# A nanobody against YciL, one substitution at a time

The target was the YciL protein from Parvibaculaceae: MTQTNRLWIVLGTDYPDNLEKRMAARAAHFAYWESQKDADGKAIMQMGGPVTDEAGERMIGSMFLLRLPTLAQAQALLAEDPYVTQGVFETYEIRPWKWLVGTPETI

The starting binder was a nanobody (VHH): QVQLQESGGGLVQAGGSLRLSCTYSGQTSSIFQLGWFRQAPGKERETVATIFTAGGSTQYADAVKGRFTISRDNAKDTVYLEMNSLKPEDTAVYYCASRRVINGVLTRFNWGQGTQVTVSS

Predicted complex (target, then binder):
């Protein structure tokens, strides 16, 4: 039986003045999420990018969207994110989300 | 809540060794990561070593790699920092720390009271 996928928005907040660690972990972070596929080979990460200061000049966190059936699965994948394991994120929050505007034809 | 109690600090000669202990209690099943941080006078608190509760993997600050070892005794709810080849620059208050994952939220580290380590030259 195929589990029904849901969307999970992730907001990660970096430690203050943590850009050096973020940049050091960035390539591994991208590679990690690029490798995360569901059983059908479809990407788990749907969109994402850095959160910035008001001027748009400093990266201070991340926001991204995961397609997974459960919160537990999202937590398990986040546990291995290089931004978590290498101490870039001070906190993160995962919330269930529905994509009403700008939705791709299929999710 | 997770309560943390450090012990084992003290005065030690350069090149010497010391083991810090920290017992943790309370809502310990949600602990994601345990660690040791330190703060020297006039400096920001910095990470020394951490250990993840799932799988037991460890991370170390560059300044302590090869000299310090973090470990955990699950039967005693205790995390240790074994410090060898101590240098005067290791002088600091050392804090036991934990952070949790609860309902999709990774929390900030929660800190103990700290224990003083002084390394004389």
């Amino acid at each position: 039986m195929t589990q029904t996928n849901r969307l999970w928005i992730v907001l990660g907040t970096d430690y203050p003045d943590n850009l050096e660690k973020r940049m050091a972990a960035r390539a591994a972070h991208f590679a990690y999420w690029e490798s995360q596929k569901d059983a059908d080979g479809k990407a788990i990460m749907q969109m994402g990018g850095p959160v910035t200061d008001e001027a748009g000049e400093r990266m201070i966190g991340s926001m991204f969207l995961l397609r997974l059936p459960t919160l537990a699965q999202a937590q398990a994948l986040l546990a291995e994110d290089p931004y978590v394991t290498q101490g870039v994120f001070e906190t993160y929050e995962i919330r269930p989300w529905k994509w009403l505007v700008g939705t791709p034809e299929t999710i | 809540q997770v309560q943390l109690q450090e012990s084992g600090g003290g005065l030690v000669q350069a090149g010497g060794s010391l083991r810090l202990s920290c017992t943790y209690s309370g809502q310990t099943s949600s602990i994601f990561q345990l660690g040791w941080f330190r703060q020297a006078p006039g400096k920001e608190r910095e990470t020394v070593a951490t250990i993840f509760t799932a799988g037991g993997s460890t991370q170390y600050a560059d300044a302590v790699k090869g000299r310090f070892t973090i470990s955990r005794d699950n039967a005693k709810d205790t995390v240790y920092l074994e410090m060898n080849s101590l240098k005067p620059e290791d002088t600091a208050v050392y804090y036991c720390a934990s952070r949790r994952v609860i309902n999709g939220v990774l929390t900030r580290f929660n800190w103990g009271q700290g224990t003083q380590v002084t390394v004389s030259s």

Numbering is sequential along each chain rather than by an antibody scheme. The site comprised a target strand from E90 to R95, helical residues including L71, Q75, A79, V84 and T85, and the loop residue Y15.

The binder's CDR3 loop lay along the strand, with G104 and L106 making backbone-to-backbone hydrogen bonds to target I94 and Y92, and R108 forming a salt bridge with target E90. F32 in CDR1 rested against target A79 and V84, and F52 in CDR2 against target T85.

All structures and effects on binding were computed, and none was measured experimentally. Each step made a substitution in the best design so far and was judged against it.

## CDR3 beside target Y15 and the strand

Step 1. Applied to the starting binder, R99K in CDR3 was predicted to improve binding. Arginine had hydrogen-bonded to the backbone of target F89 and E90. Lysine kept the E90 bond and exchanged the other for one to target Y15, so its smaller charged tip may have suited this spot better. Binder L106 also gained packing against target T91, while V101 lost its packing against target Q75. R99K was carried forward.

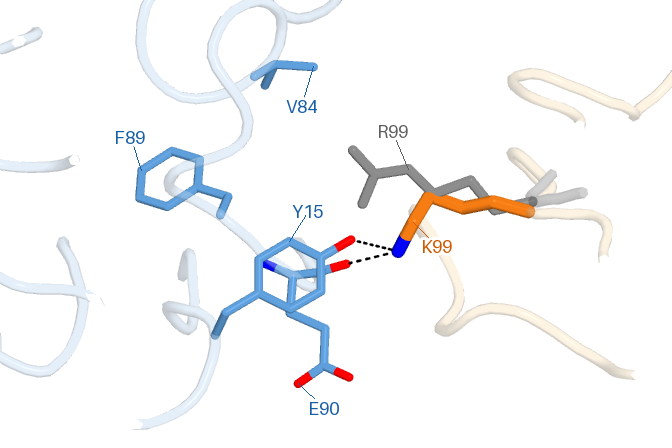
R99K, with the old side chain in gray, the new one in orange, and target Y15, V84, F89 and E90 in blue. Throughout, dashed lines are the polar contacts of just the one model drawn; the text follows the consensus of the predictions, so the two can differ.

Step 2. With N103V in CDR3, the binder was expected to bind far worse. Asparagine had only grazed target L71, Q75 and I94, yet the valine variant could not be placed reliably on the target. Such light contacts did not explain the loss, though a β-branched residue may have disfavored the loop's turn.

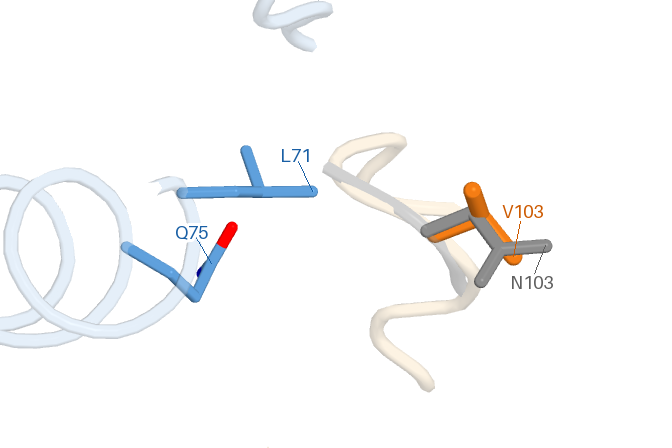
N103V beside target L71 and Q75.

Step 3. The CDR3 substitution F109I sharply lowered predicted affinity. Phenylalanine had made only glancing contact with target Y15, but isoleucine left no dependable model of the complex. The ring may have mattered more for supporting CDR3 than for touching the target.

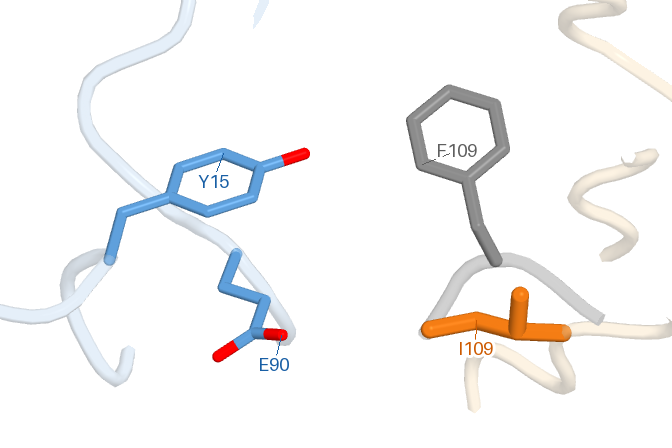
F109I laid onto the earlier design's pose, with target Y15 and E90.

Step 4. As far as predicted binding went, F109Y was about neutral. Tyrosine kept the aromatic ring and packed more fully against target Y15, but the closer contact brought no clear advantage. The best design so far retained F109.

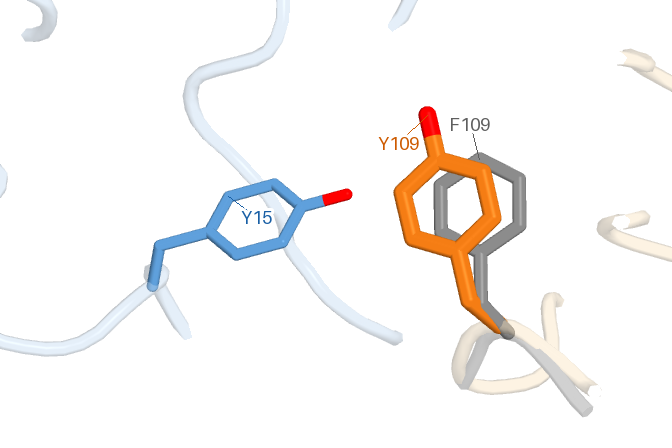
F109Y next to target Y15.

Step 5. Applied to CDR3, V105Y was predicted to be detrimental to binding. Both side chains lay against target E93. Binder V101 regained its packing with target Q75, while the G104 backbone lost its hydrogen bond to that residue. The bulkier ring may have shifted the loop without finding a new partner of its own.

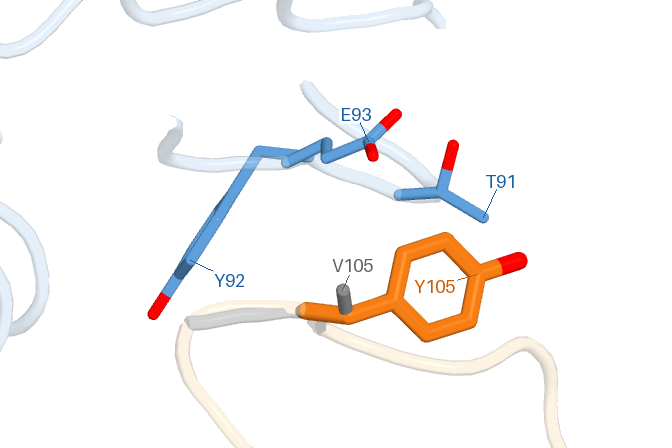
V105Y alongside target T91, Y92 and E93.

Step 6. With F109L in place, modelled binding was much weaker. Leucine brushed target Y15 just as phenylalanine had, so the contacts offered no explanation. With both aliphatic replacements faring badly and tyrosine tolerated, the position appeared to need an aromatic ring.

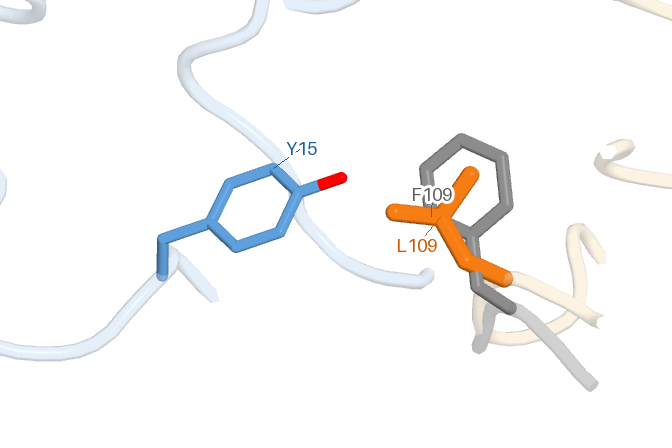
F109L near target Y15.

## The helical side of the site

Step 7. The CDR3 substitution V101Y raised predicted affinity. Valine had scarcely reached target Q75 and Y92, whereas tyrosine packed against both. Its broad ring plausibly filled space between helix and strand, outweighing the loss of the hydrogen bond from the binder's G104 backbone to target Q75. V101Y joined R99K in the best design so far.

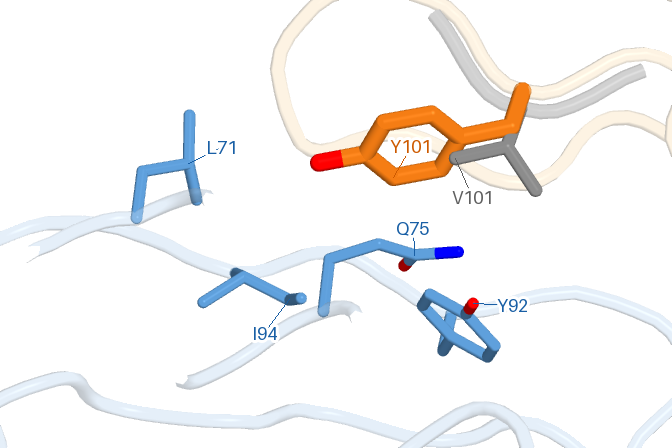
V101Y among target L71, Q75, Y92 and I94.

Step 8. For predicted binding, F52L in CDR2 was detrimental. Leucine still sat against target T85, as phenylalanine had, so no lost contact accounted for the result. A flat ring may simply have covered that surface better than a smaller, branched side chain.

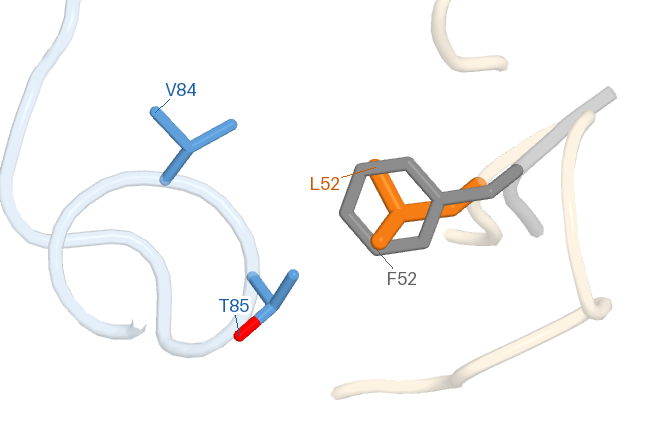
F52L beside target V84 and T85.

## CDR3 around target E90 and Y92

Step 9. Introduced into CDR3, R108E was predicted to harm binding severely. Arginine had packed against target E90 and T91 and formed a salt bridge with E90. With glutamate, no convincing bound arrangement emerged, probably because an attraction had given way to repulsion between negative charges.

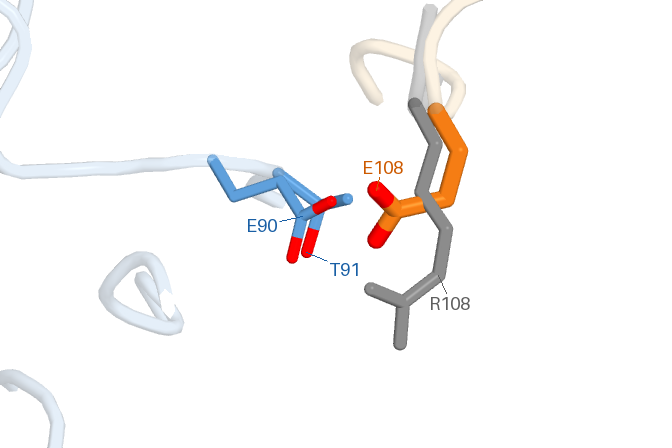
R108E laid onto the earlier design's pose, with target E90 and T91.

Step 10. Carrying V105P, the binder was expected to bind far more weakly. Valine by then only skimmed target Y92, E93 and R95, but its neighbors G104 and L106 both bonded to the strand's backbone. Proline left the binder's placement uncertain. It restricts backbone angles and lacks an amide hydrogen, so it may have disrupted that pairing.

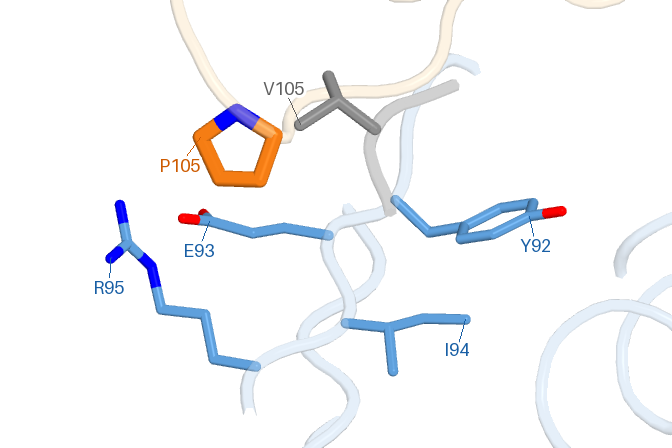
V105P alongside target Y92, E93, I94 and R95.

Step 11. R108I greatly reduced computed affinity. Isoleucine offered a hydrophobic surface but could not reproduce arginine's salt bridge to target E90, and the complex was no longer modelled with confidence. This suggested that nonpolar bulk was not enough here.

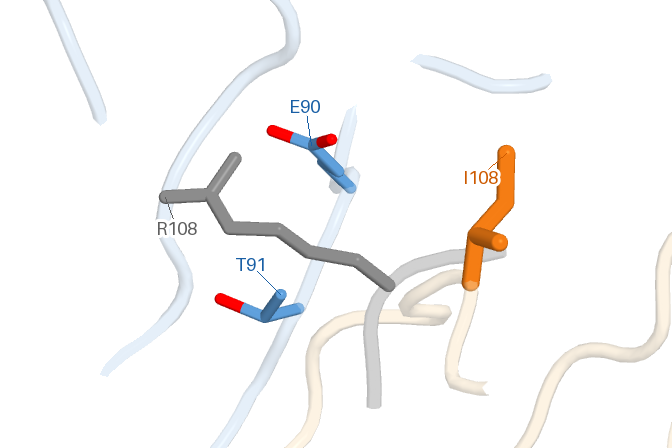
R108I superimposed on the earlier design's pose, near target E90 and T91.

Step 12. In terms of predicted binding, Y101L was a setback. Leucine packed against target Q75 and Y92 as tyrosine had. The binder's G104 backbone recovered its bond to Q75, but R108 lost its packing with target T91. Like valine before it, leucine seemed to fit this space less well than the aromatic ring.

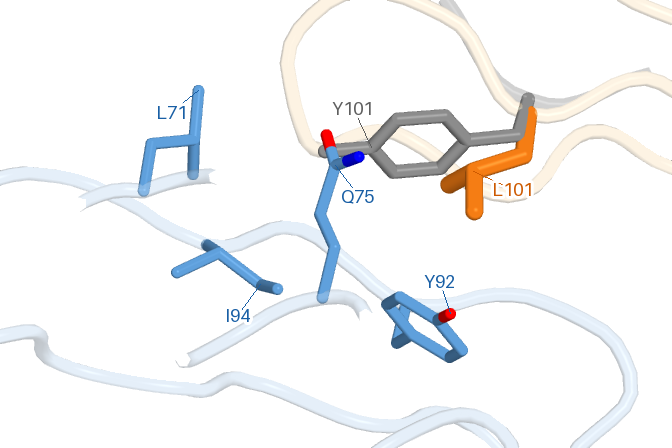
Y101L among target L71, Q75, Y92 and I94.

Step 13. Applied to the best design so far, K99Y was predicted to be highly detrimental. Lysine had hydrogen-bonded to target Y15 and the E90 backbone, while the tyrosine variant found no reliable position on the target. A rigid ring probably could not follow the path of the slender, flexible lysine.

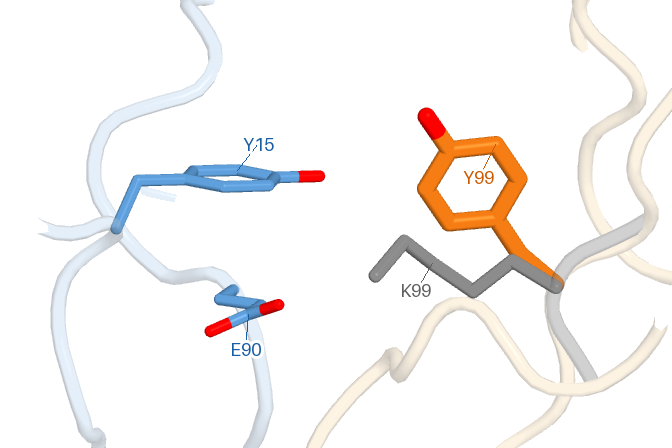
K99Y laid onto the earlier design's pose, with target Y15 and E90.

Step 14. With K99R restoring the original residue, modelled binding was far worse. Arginine again bonded to the backbone of target F89 and E90, giving up Y15. Binder V105 gained packing with target E93, and R108 lost it with target T91. The reversal supported the preference for lysine seen in step 1, now with Y101 present, and suggested that positive charge alone was insufficient.

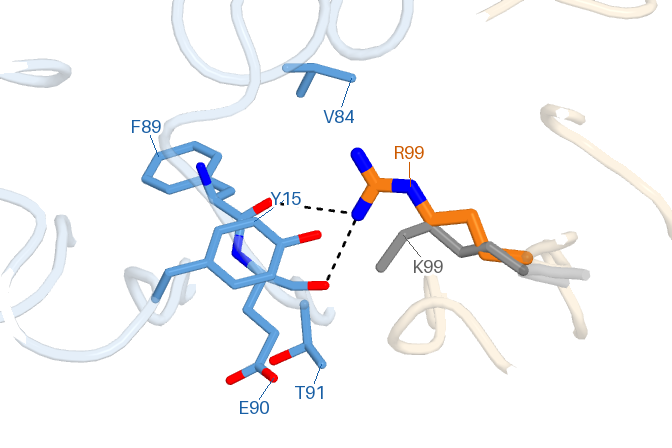
K99R with target Y15, V84, F89, E90 and T91.

Step 15. R108V cut predicted affinity steeply. Valine had neither arginine's reach across target E90 and T91 nor its charge, and no trustworthy complex resulted. The outcome echoed isoleucine, pointing again to the missing salt bridge as a likely cause.

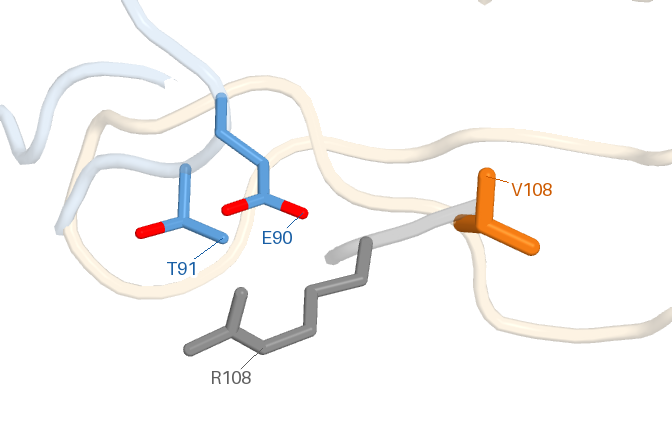
R108V superimposed on the earlier design's pose, beside target E90 and T91.

Step 16. As for modelled binding, Y101D was unfavorable. Aspartate hydrogen-bonded to target Q75 and Y92 and kept packing against Y92, though no longer against Q75. Binder K99 also lost its bond to target Y15, and R108 its packing with target T91. The new hydrogen bonds may not have repaid those losses and the cost of stripping water from a charged group.

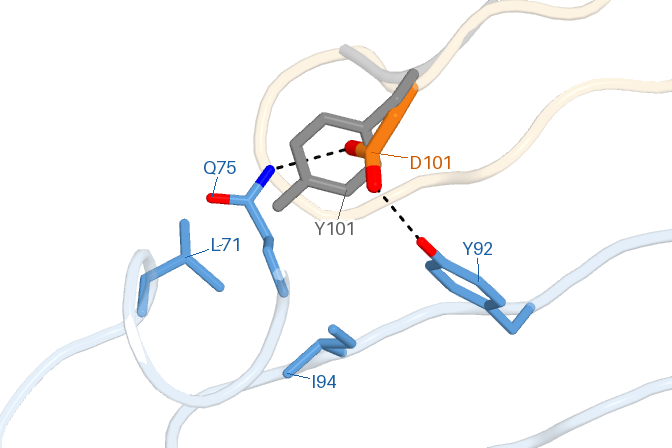
Y101D among target L71, Q75, Y92 and I94.

## Along the edge of the target strand

Step 17. Made in CDR3, L106E was predicted to weaken binding greatly. Leucine had both paired with the backbone of target Y92 and packed against that residue. Glutamate could in principle make the same backbone bond, yet its binding mode was unresolved. The hydrophobic side chain probably helped hold the pairing in place.

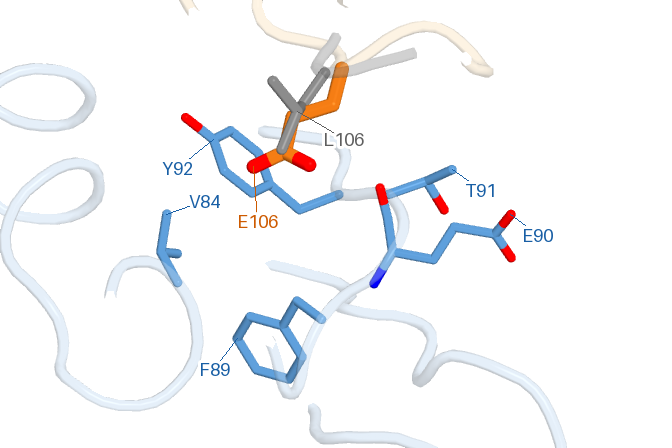
L106E laid onto the earlier design's pose, with target V84, F89, E90, T91 and Y92.

Step 18. With R108Q in place, the binder was expected to bind much less well. Glutamine is fairly long and can donate hydrogen bonds, but it lacks the charge that arginine presented to target E90. Like the other replacements here, it gave no well-defined complex, strengthening the case for the salt bridge.

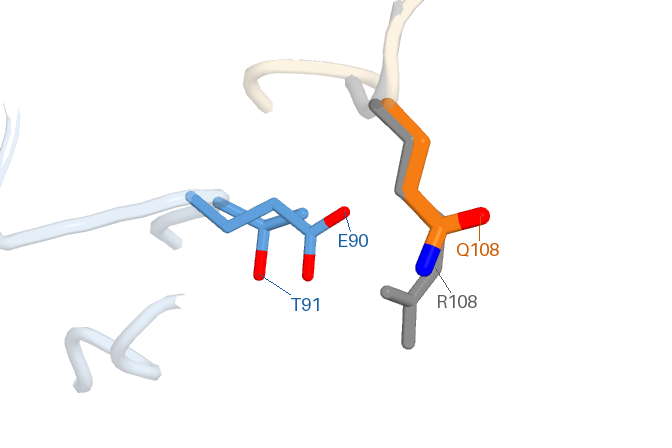
R108Q superimposed on the earlier design's pose, with target E90 and T91.

Step 19. The CDR3 substitution G104D lowered computed affinity by a wide margin. Glycine had made a backbone-to-backbone hydrogen bond with target I94, and the aspartate variant could not be positioned with any certainty. Glycine fits tight spaces and adopts backbone angles that strain other residues, and either property may have mattered.

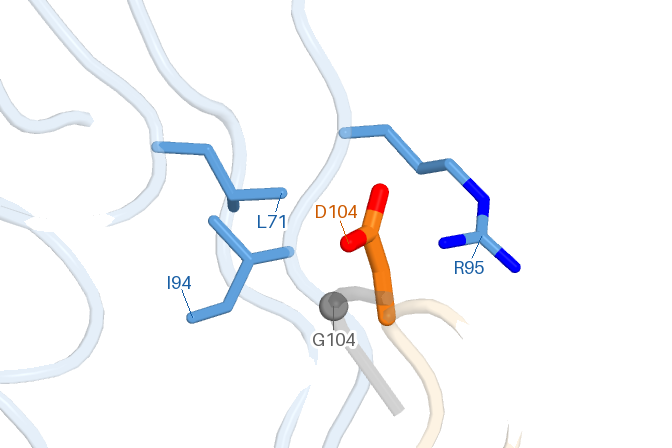
G104D laid onto the earlier design's pose, with target L71, I94 and R95.

## The interface as a whole

The best design overall carried R99K/V101Y: QVQLQESGGGLVQAGGSLRLSCTYSGQTSSIFQLGWFRQAPGKERETVATIFTAGGSTQYADAVKGRFTISRDNAKDTVYLEMNSLKPEDTAVYYCASKRYINGVLTRFNWGQGTQVTVSS

It was predicted to bind far better than the starting nanobody, and its interface was modelled with confidence. It retained the original strand pairing, salt bridge and aromatic contacts from CDR1 and CDR2. Alongside the contacts of K99 and Y101, it also showed a hydrogen bond from Q59 in CDR2 to the backbone of target T85.

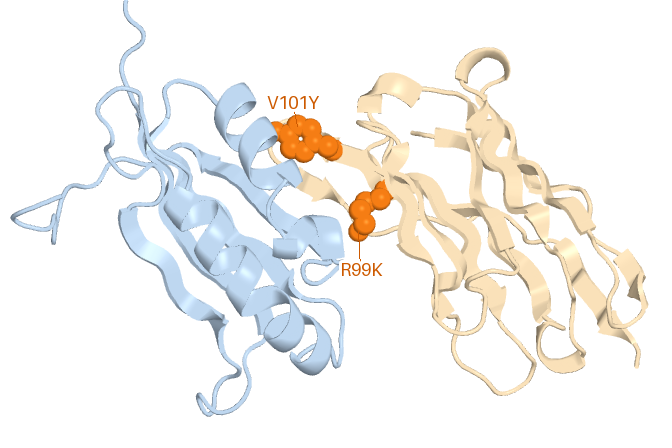
The whole final complex, with the target in pale blue, the binder in pale orange and the R99K/V101Y side chains as orange spheres.

Against this target, the predictions favored a CDR3 that paired with the strand, using glycine at binder position 104, a hydrophobic leucine at 106 against target Y92, and arginine at 108 opposite target E90. They preferred lysine at 99, reaching target Y15 and the E90 backbone, and tyrosine at 101, spanning target Q75 and Y92. Aromatic rings were also favored at binder positions 52 and 109, with phenylalanine or tyrosine serving at 109. Binder F32 and Q59 made contacts but were never varied, so their preferences remained unknown.

The predictions weighed most heavily against a neutral or acidic residue at binder position 108, arginine or tyrosine at 99, acidic residues at 104 or 106, proline at 105, valine at 103 and aliphatic residues at 109. Leucine at 52, leucine or aspartate at 101 and tyrosine at 105 carried more moderate penalties. Binder N103, V105 and F109 had little contact with the target, yet the predictions favored preserving their character, possibly because they shaped the loop that carried the interface.